# Side-chain changes in a minibinder against GreAB

The starting design was a helical minibinder of 81 residues, modelled against transcription elongation factor GreAB from Sphingomonadales. Its first helix supplied much of the interface, lying across a hydrophobic target helix and nearby loops, with support from its second and third helices.

Target: MQPALQLSFADSLGGLWAALHKDVELTICEDEVHYLRTVAVTLDDDVTSCLLLRKLRMAHIVCNAELSRKTVSMNSYLEFVHNGGPPQFCQLIHPSPHAPAYGLPITSLLGAGLIGLRSGQTILWPDERGTLCDLTIVQVEKCPGLTDWLGPRSPS

Starting binder: GAGARLAAQLRQAQTIFSIIAHAPDEASVTLMFDEIRENINADQLAFLVSVIKRKRKELEPGSPERKSVDFFLEQADEVQQ

Computed backbone of the complex, before any changes:
């Protein structure tokens, strides 16, 4: 076996994933593009990095005013279903040592899967073992109301 | 180190296996094979094929997933000859 080359499987992985999702519409706020690209290129996990970069290449880039309130963006609160399991609730966040229990980092494989999807949308997204699983956005909530059931821990 | 890089390659290969298993038709598998072939050398292809052959055993005989994987492996056999 030749030594591991500068090339990895990651260069192909994004293209193959895109081929499975050629009809999927992804939408990313232009204000977040530079940040998300920076996150992707600095990740240690090649699978998460290449898939996030591919999502950025596939996405329709819109200004903030045009981004639907049903589209997952940074700091969105949302409900999603992973691999047919029970609904999960999170806020999509930048990693922080003070993150609340419901905070799901954009740097995680699952967090990277959520960005740019909208309510009702399903994609095939790998789990930590590499198996593609259904990832479905049930609901996106930009501003949790008095029924803060979905929302953040409220220390203040 | 070398162990961490191997683990990363295995996870990448396992993800590629899962994508191929979900391919909707043989034309999609051919495009996936061509994409892979453009980006890796013969030794990397051999490694990928070895992982896919092991994972194939987890798929139900006769399933569409296994058929897609088997078609991919046929493409790989032709190149490796």
């Amino acid at each position: 076996m030749q030594p591991a080359l500068q090339l990895s499987f990651a260069d192909s992985l994004g293209g193959l994933w895109a081929a499975l999702h050629k009809d999927v519409e992804l939408t990313i706020c232009e204000d977040e593009v530079h940040y998300l690209r920076t996150v992707a290129v600095t990740l240690d996990d090649d699978v998460t990095s290449c898939l996030l970069l591919r999502k950025l290449r596939m996405a329709h880039i819109v200004c903030n005013a045009e981004l639907s309130r049903k589209t997952v963006s940074m700091n969105s609160y949302l409900e999603f279903v992973h691999n047919g399991g029970p609904p999960q609730f999170c806020q999509l966040i930048h990693p922080s040592p003070h993150a609340p229990a419901y905070g799901l980092p954009i740097t995680s494989l699952l967090g990277a899967g959520l960005i740019g999807l909208r309510s009702g949308q399903t994609i095939l997204w790998p789990d930590e073992r590499g198996t593609l699983c259904d990832l479905t956005i049930v609901q996106v909530e930009k501003c949790p109301g008095l029924t803060d059931w979905l929302g953040p821990r409220s220390p203040s | 180190g070398a162990g961490a890089r191997l683990a990363a390659q295995l996870r990448q290969a396992q993800t590629i296996f899962s994508i191929i298993a979900h391919a909707p038709d043989e034309a999609s598998v051919t495009l996936m094979f061509d994409e892979i072939r453009e980006n890796i050398n013969a030794d990397q292809l051999a490694f990928l094929v070895s992982v896919i052959k092991r994972k194939r055993k987890e798929l139900e005989p006769g399933s569409p997933e296994r058929k897609s994987v088997d078609f991919f492996l046929e493409q790989a056999d032709e190149v490796q000859q």

All structures and binding effects here were computed, and only experiments could confirm them. Residues belong to the binder unless marked as the target's.

## The rim of the interface

The first mutant, Asp43→Glu, altered a helix 3 residue with no lasting target contact. Predicted affinity was essentially unchanged. The longer acid found no steady partner either.

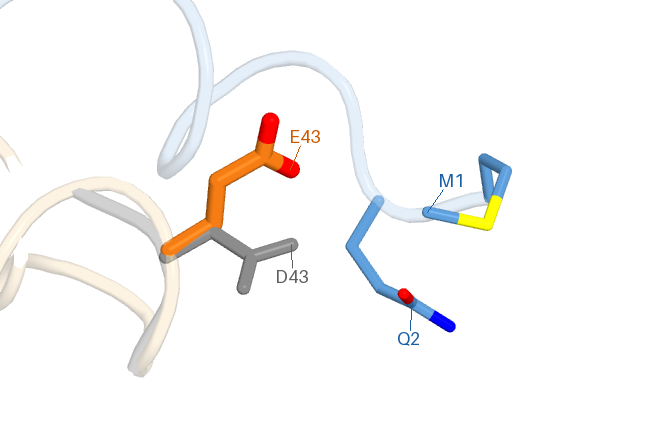
Asp43→Glu with target Met1 and Gln2, showing the old side chain in gray, the new in orange and target residues in blue. Each close-up shows one of several predicted models, with close polar atoms joined by dashes; the text goes by what most predictions agree on, which may be fewer bonds.

In Gln14→Arg + Phe47→Leu, the helix 1 glutamine had grazed target Arg129 and Gly130, while the helix 3 phenylalanine had rested on target Phe9. The pair made no appreciable difference and was dropped. Arg14 hydrogen-bonded to the backbone of target Arg129 and Leu47 still met target Phe9, but Thr15 lost target Pro126.

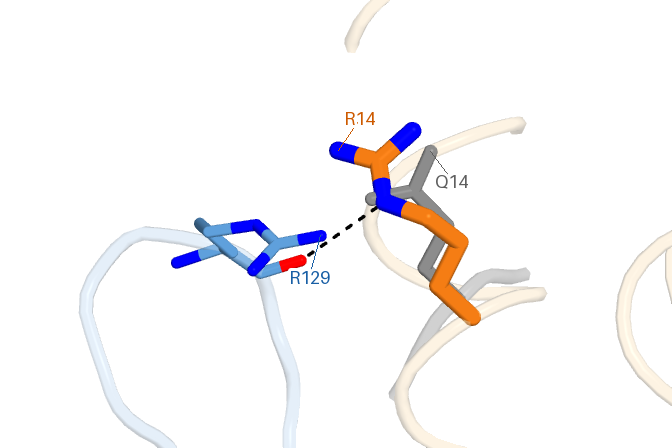
Gln14→Arg beside target Arg129.

## Helix 1 and the hydrophobic patch

Ile19→Met changed a helix 1 residue seated among target Leu16, Trp17, Leu20 and Leu132. It gave a predicted gain and became the best design so far, the base for subsequent mutants. Methionine kept those partners and added target Leu13, while Met32 picked up target Ala19 and Gln44 target Leu7. The longer, flexible chain probably filled the patch more completely.

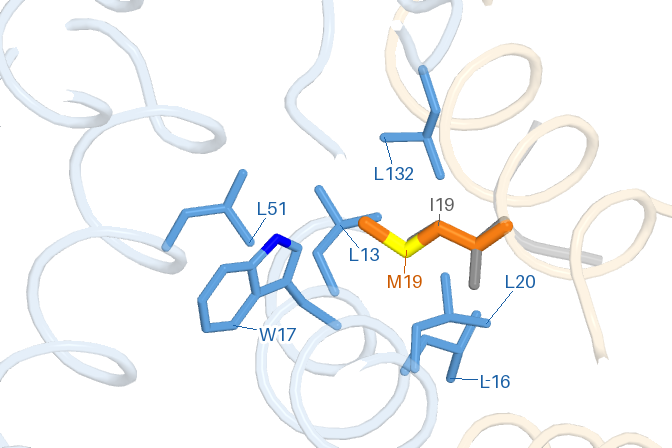
Ile19→Met among target Leu13, Leu16, Trp17, Leu20, Leu51 and Leu132.

Ala13→Tyr enlarged a helix 1 residue that had only brushed target Phe9. The prediction stayed level with the Met19 design, so alanine remained. Tyrosine packed against that ring, but Gln9 lost contact with it, perhaps an even trade.

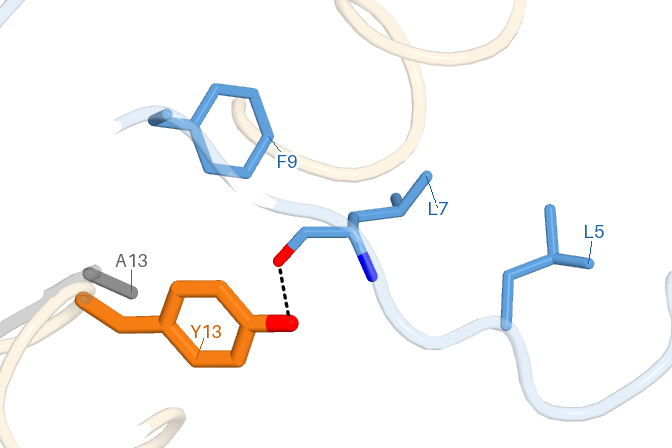
Ala13→Tyr with target Leu5, Leu7 and Phe9.

Next came Ser18→Asn + Phe47→Met. On helix 1, Ser18 had touched target Thr131 and Leu132 and hydrogen-bonded to the latter's backbone; Phe47 had met target Phe9. Predicted affinity held steady, and neither change was kept. Asn18 bonded to the backbone of target Gly130 instead, Gln14 and Thr15 lost hydrogen bonds, and Arg11 gained a salt bridge to target Glu128. These shifts may have cancelled out, while Met47 preserved the ring contact.

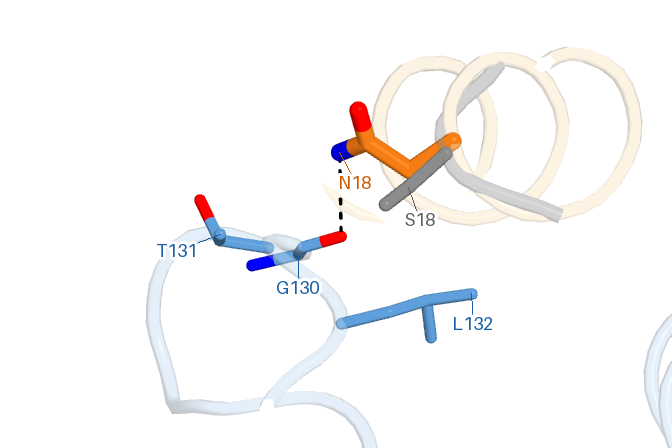
Ser18→Asn alongside target Gly130, Thr131 and Leu132.

## Around target Phe9

Gln12→Asp replaced a helix 1 residue that had hydrogen-bonded to target Ser8 and the backbone of target Phe9 and Ala10, also packing against the latter two. The change was predicted to destabilize the complex. Aspartate still touched target Phe9 but made none of those bonds and sat near target Asp46. Shorter reach and charge repulsion probably both contributed.

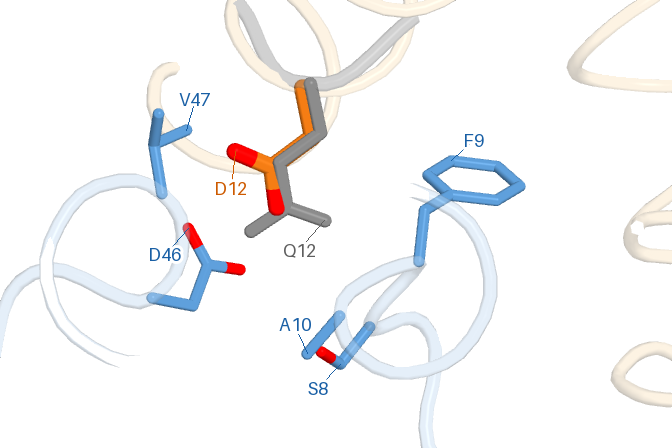
Gln12→Asp with target Ser8, Phe9, Ala10, Asp46 and Val47.

Ile40→Val trimmed a loop residue lying against target Phe9. This was neutral in the model and was not adopted. Valine still reached the ring, suggesting that the extra methyl group mattered little.

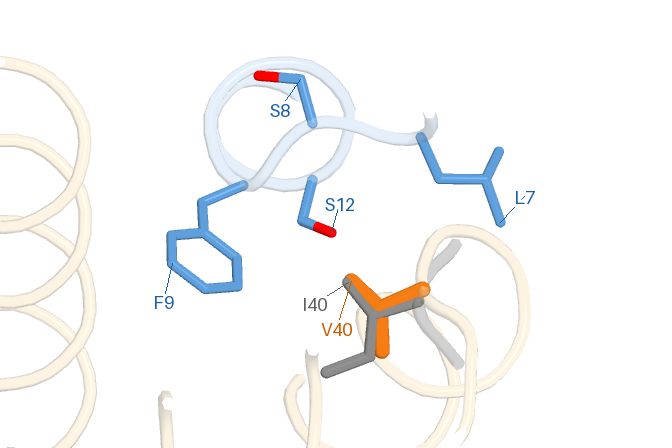
Ile40→Val near target Leu7, Ser8, Phe9 and Ser12.

Ile36→Met + Leu48→Gln altered a helix 2 contact with target Leu16 and a helix 3 contact with target Phe9. Predicted affinity fell. Both new residues kept those partners, though Gln44 lost target Leu7. A polar amide may have been costly in hydrophobic surroundings, but neither change was tested alone.

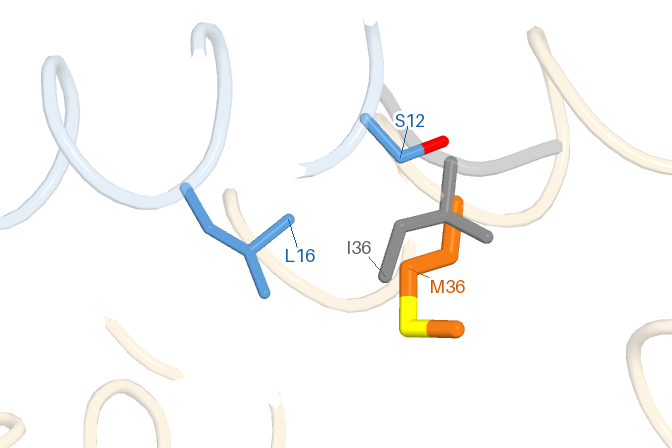
Ile36→Met with target Ser12 and Leu16.

## The binding faces of helices 1 and 2

Met19→Val shortened the side chain spanning target Leu13, Leu16, Trp17, Leu20 and Leu132. The result was a large predicted loss. Valine missed target Leu13 and Trp17, and helix 2 lost contacts with target Gly15 and Ala19. The trend from valine through isoleucine to methionine suggested that hydrophobic reach mattered here.

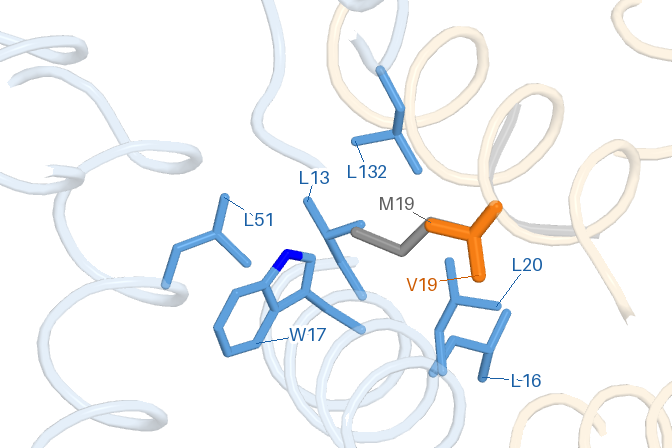
Met19→Val among target Leu13, Leu16, Trp17, Leu20, Leu51 and Leu132.

Gln14→Tyr + Met19→Gln replaced that same methionine along with a glutamine that had touched target Gly130 and hydrogen-bonded to target Thr131. Predicted affinity dropped sharply. No reliable binding arrangement emerged, so new contacts could not be assigned. Burying an amide in the hydrophobic patch was a plausible cause, although the tyrosine could also have contributed.

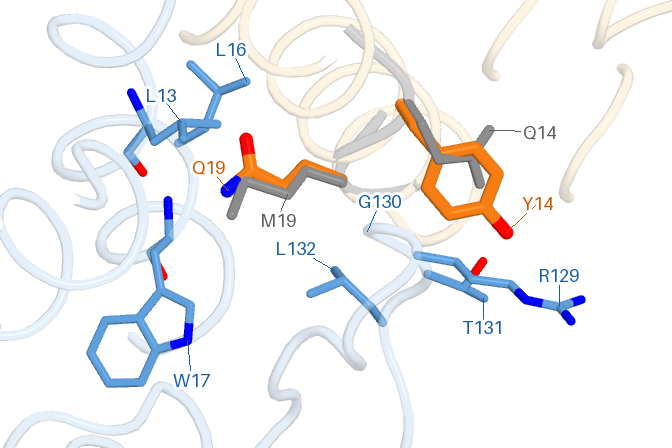
Gln14→Tyr + Met19→Gln laid onto the earlier design's pose, with target Leu13, Leu16, Trp17 and Arg129 through Leu132.

In Gln12→Arg + Asn39→Phe, the glutamine had bonded to target Ser8, Phe9 and Ala10, and the helix 2 asparagine had leaned on target Asp11. Together the changes were expected to hurt binding. Arg12 formed a salt bridge with target Asp46 but gave up glutamine's hydrogen bonds, while Phe39 touched target Asp11 and Ser12. As with aspartate, losing those bonds may have been the problem, though Phe39's share was unresolved.

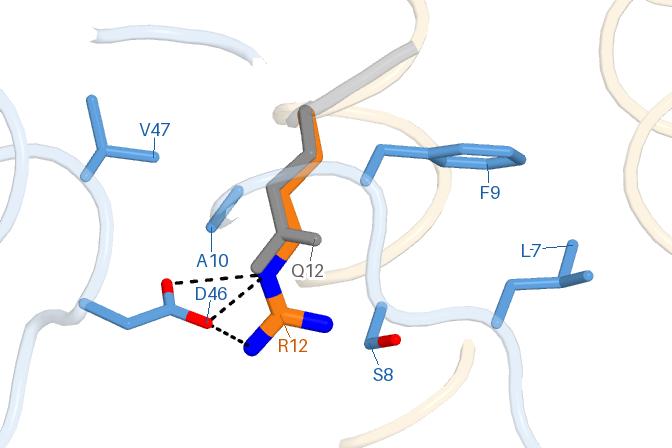
Gln12→Arg with target Leu7 through Ala10, Asp46 and Val47.

Thr15→Lys + Ser28→Asp introduced two charges. On helix 1, Thr15 had nestled against target Leu13, Pro126 and Gly130, bonding to the glycine's backbone; on helix 2, Ser28 had scarcely reached target Lys22. This mutant was predicted to destabilize the complex severely, and it could not be placed on the target with confidence. Lysine was perhaps too long and charged for threonine's niche, but an effect of Asp28 could not be excluded.

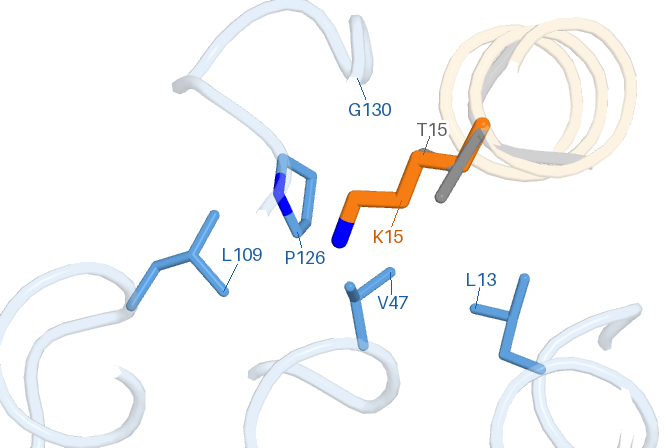
Thr15→Lys superimposed on the earlier design's pose, with target Leu13, Val47, Leu109, Pro126 and Gly130.

## Packing against target Phe9 and Leu16

Gln44→Met, still on the Met19 design, changed a helix 3 residue touching target Leu7 and Phe9. Computed binding hardly moved, and glutamine stayed. Methionine retained both partners and added target Ser8 without evident benefit.

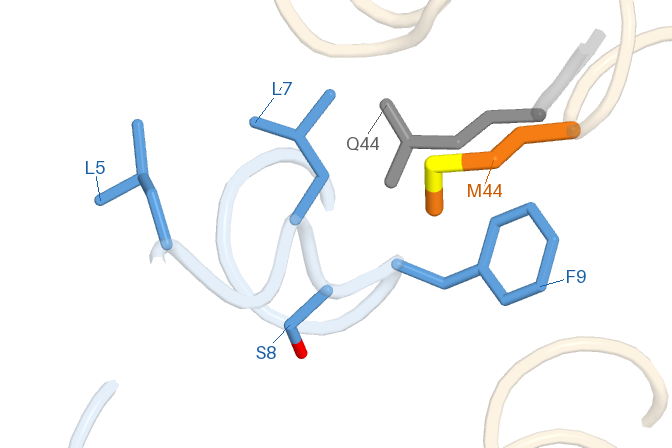
Gln44→Met beside target Leu5, Leu7, Ser8 and Phe9.

Ile40→Met revisited the loop contact with target Phe9. It brought neither a predicted gain nor a loss and was set aside. Met40 held the ring while Gln9 and Leu48 lost it, so the packing seemed able to rearrange at little cost.

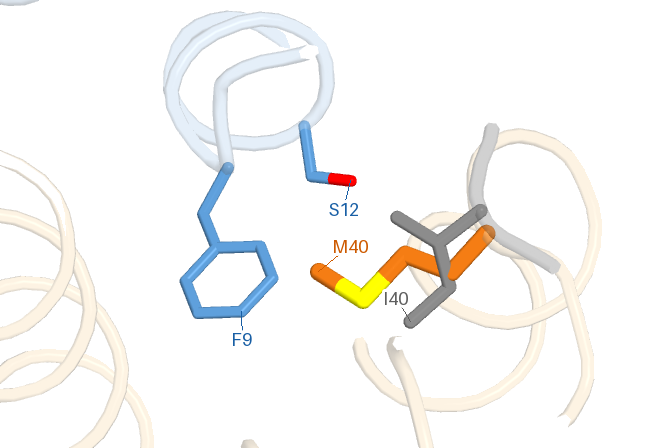
Ile40→Met with target Phe9 and Ser12.

Leu48→Met swapped a helix 3 neighbor of target Phe9. Predicted affinity was about the same, leaving the best design so far in place. Met48 kept the contact, and Ala13 replaced Gln9 against the ring, consistent with tolerance for a similar hydrophobic residue.

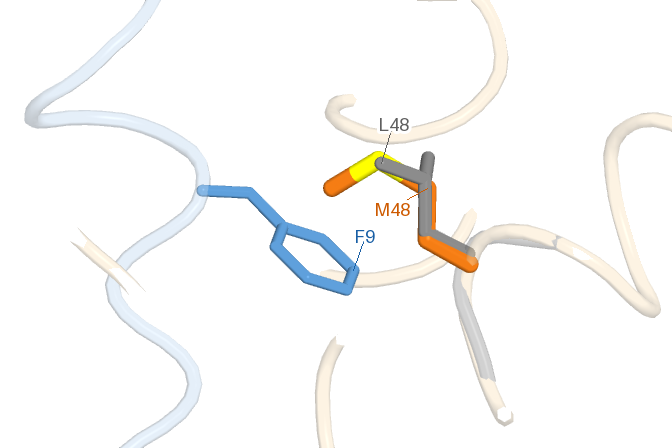
Leu48→Met next to target Phe9.

In Ala13→Ile + Ile36→Val, the alanine had been just within reach of target Phe9, and the isoleucine had rested on target Leu16. Predicted affinity rose, and both changes were kept. Ile13 packed against target Phe9, while the smaller Val36 maintained contact with target Leu16. Better enclosure of the ring was one possibility, but Tyr13 had also reached it without benefit. Side-chain shape, the trimming at position 36, or both could have been responsible.

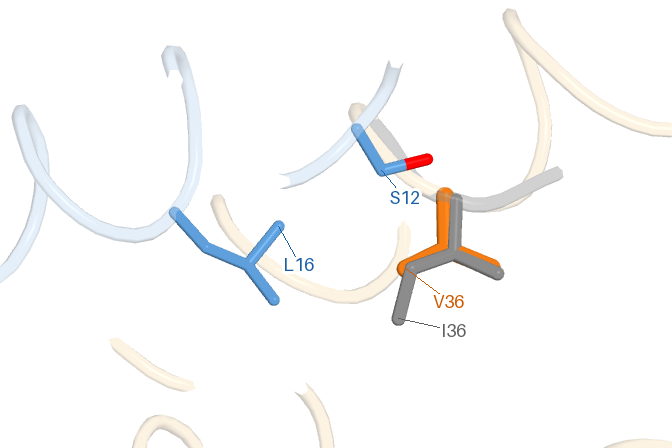
Ile36→Val with target Ser12 and Leu16.

## The whole interface

The best design overall carried Ala13→Ile + Ile19→Met + Ile36→Val, a large predicted gain over the start.

Final binder: GAGARLAAQLRQIQTIFSMIAHAPDEASVTLMFDEVRENINADQLAFLVSVIKRKRKELEPGSPERKSVDFFLEQADEVQQ

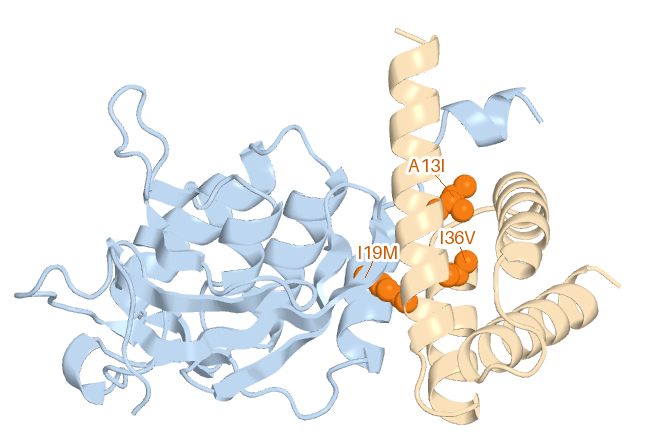
The final complex, with the target in pale blue, the binder in pale orange and the side chains changed from the start as orange spheres.

The predictions favored a long hydrophobic side chain at binder position 19, spanning target Leu13, Leu16, Trp17, Leu20 and Leu132. At position 12 they favored glutamine, whose neutral amide bonded to the target's Ser8 to Ala10 segment. Isoleucine at 13 and valine at 36 were favored as a pair, facing target Phe9 and Leu16. A small Thr15, the Arg11 salt bridge to target Asp45, and packing by His22 and Met32 completed the main interface, although their individual contributions were never isolated.

Around target Phe9, positions 40, 44, 47 and 48 accepted the hydrophobic substitutes tried, without predicted gain. The clearest things to avoid were a short side chain at 19 and an acid at 12, next to target Asp46. With less certainty, because they came in paired changes, the predictions also argued against glutamine at 19 or 48, lysine at 15 and arginine at 12.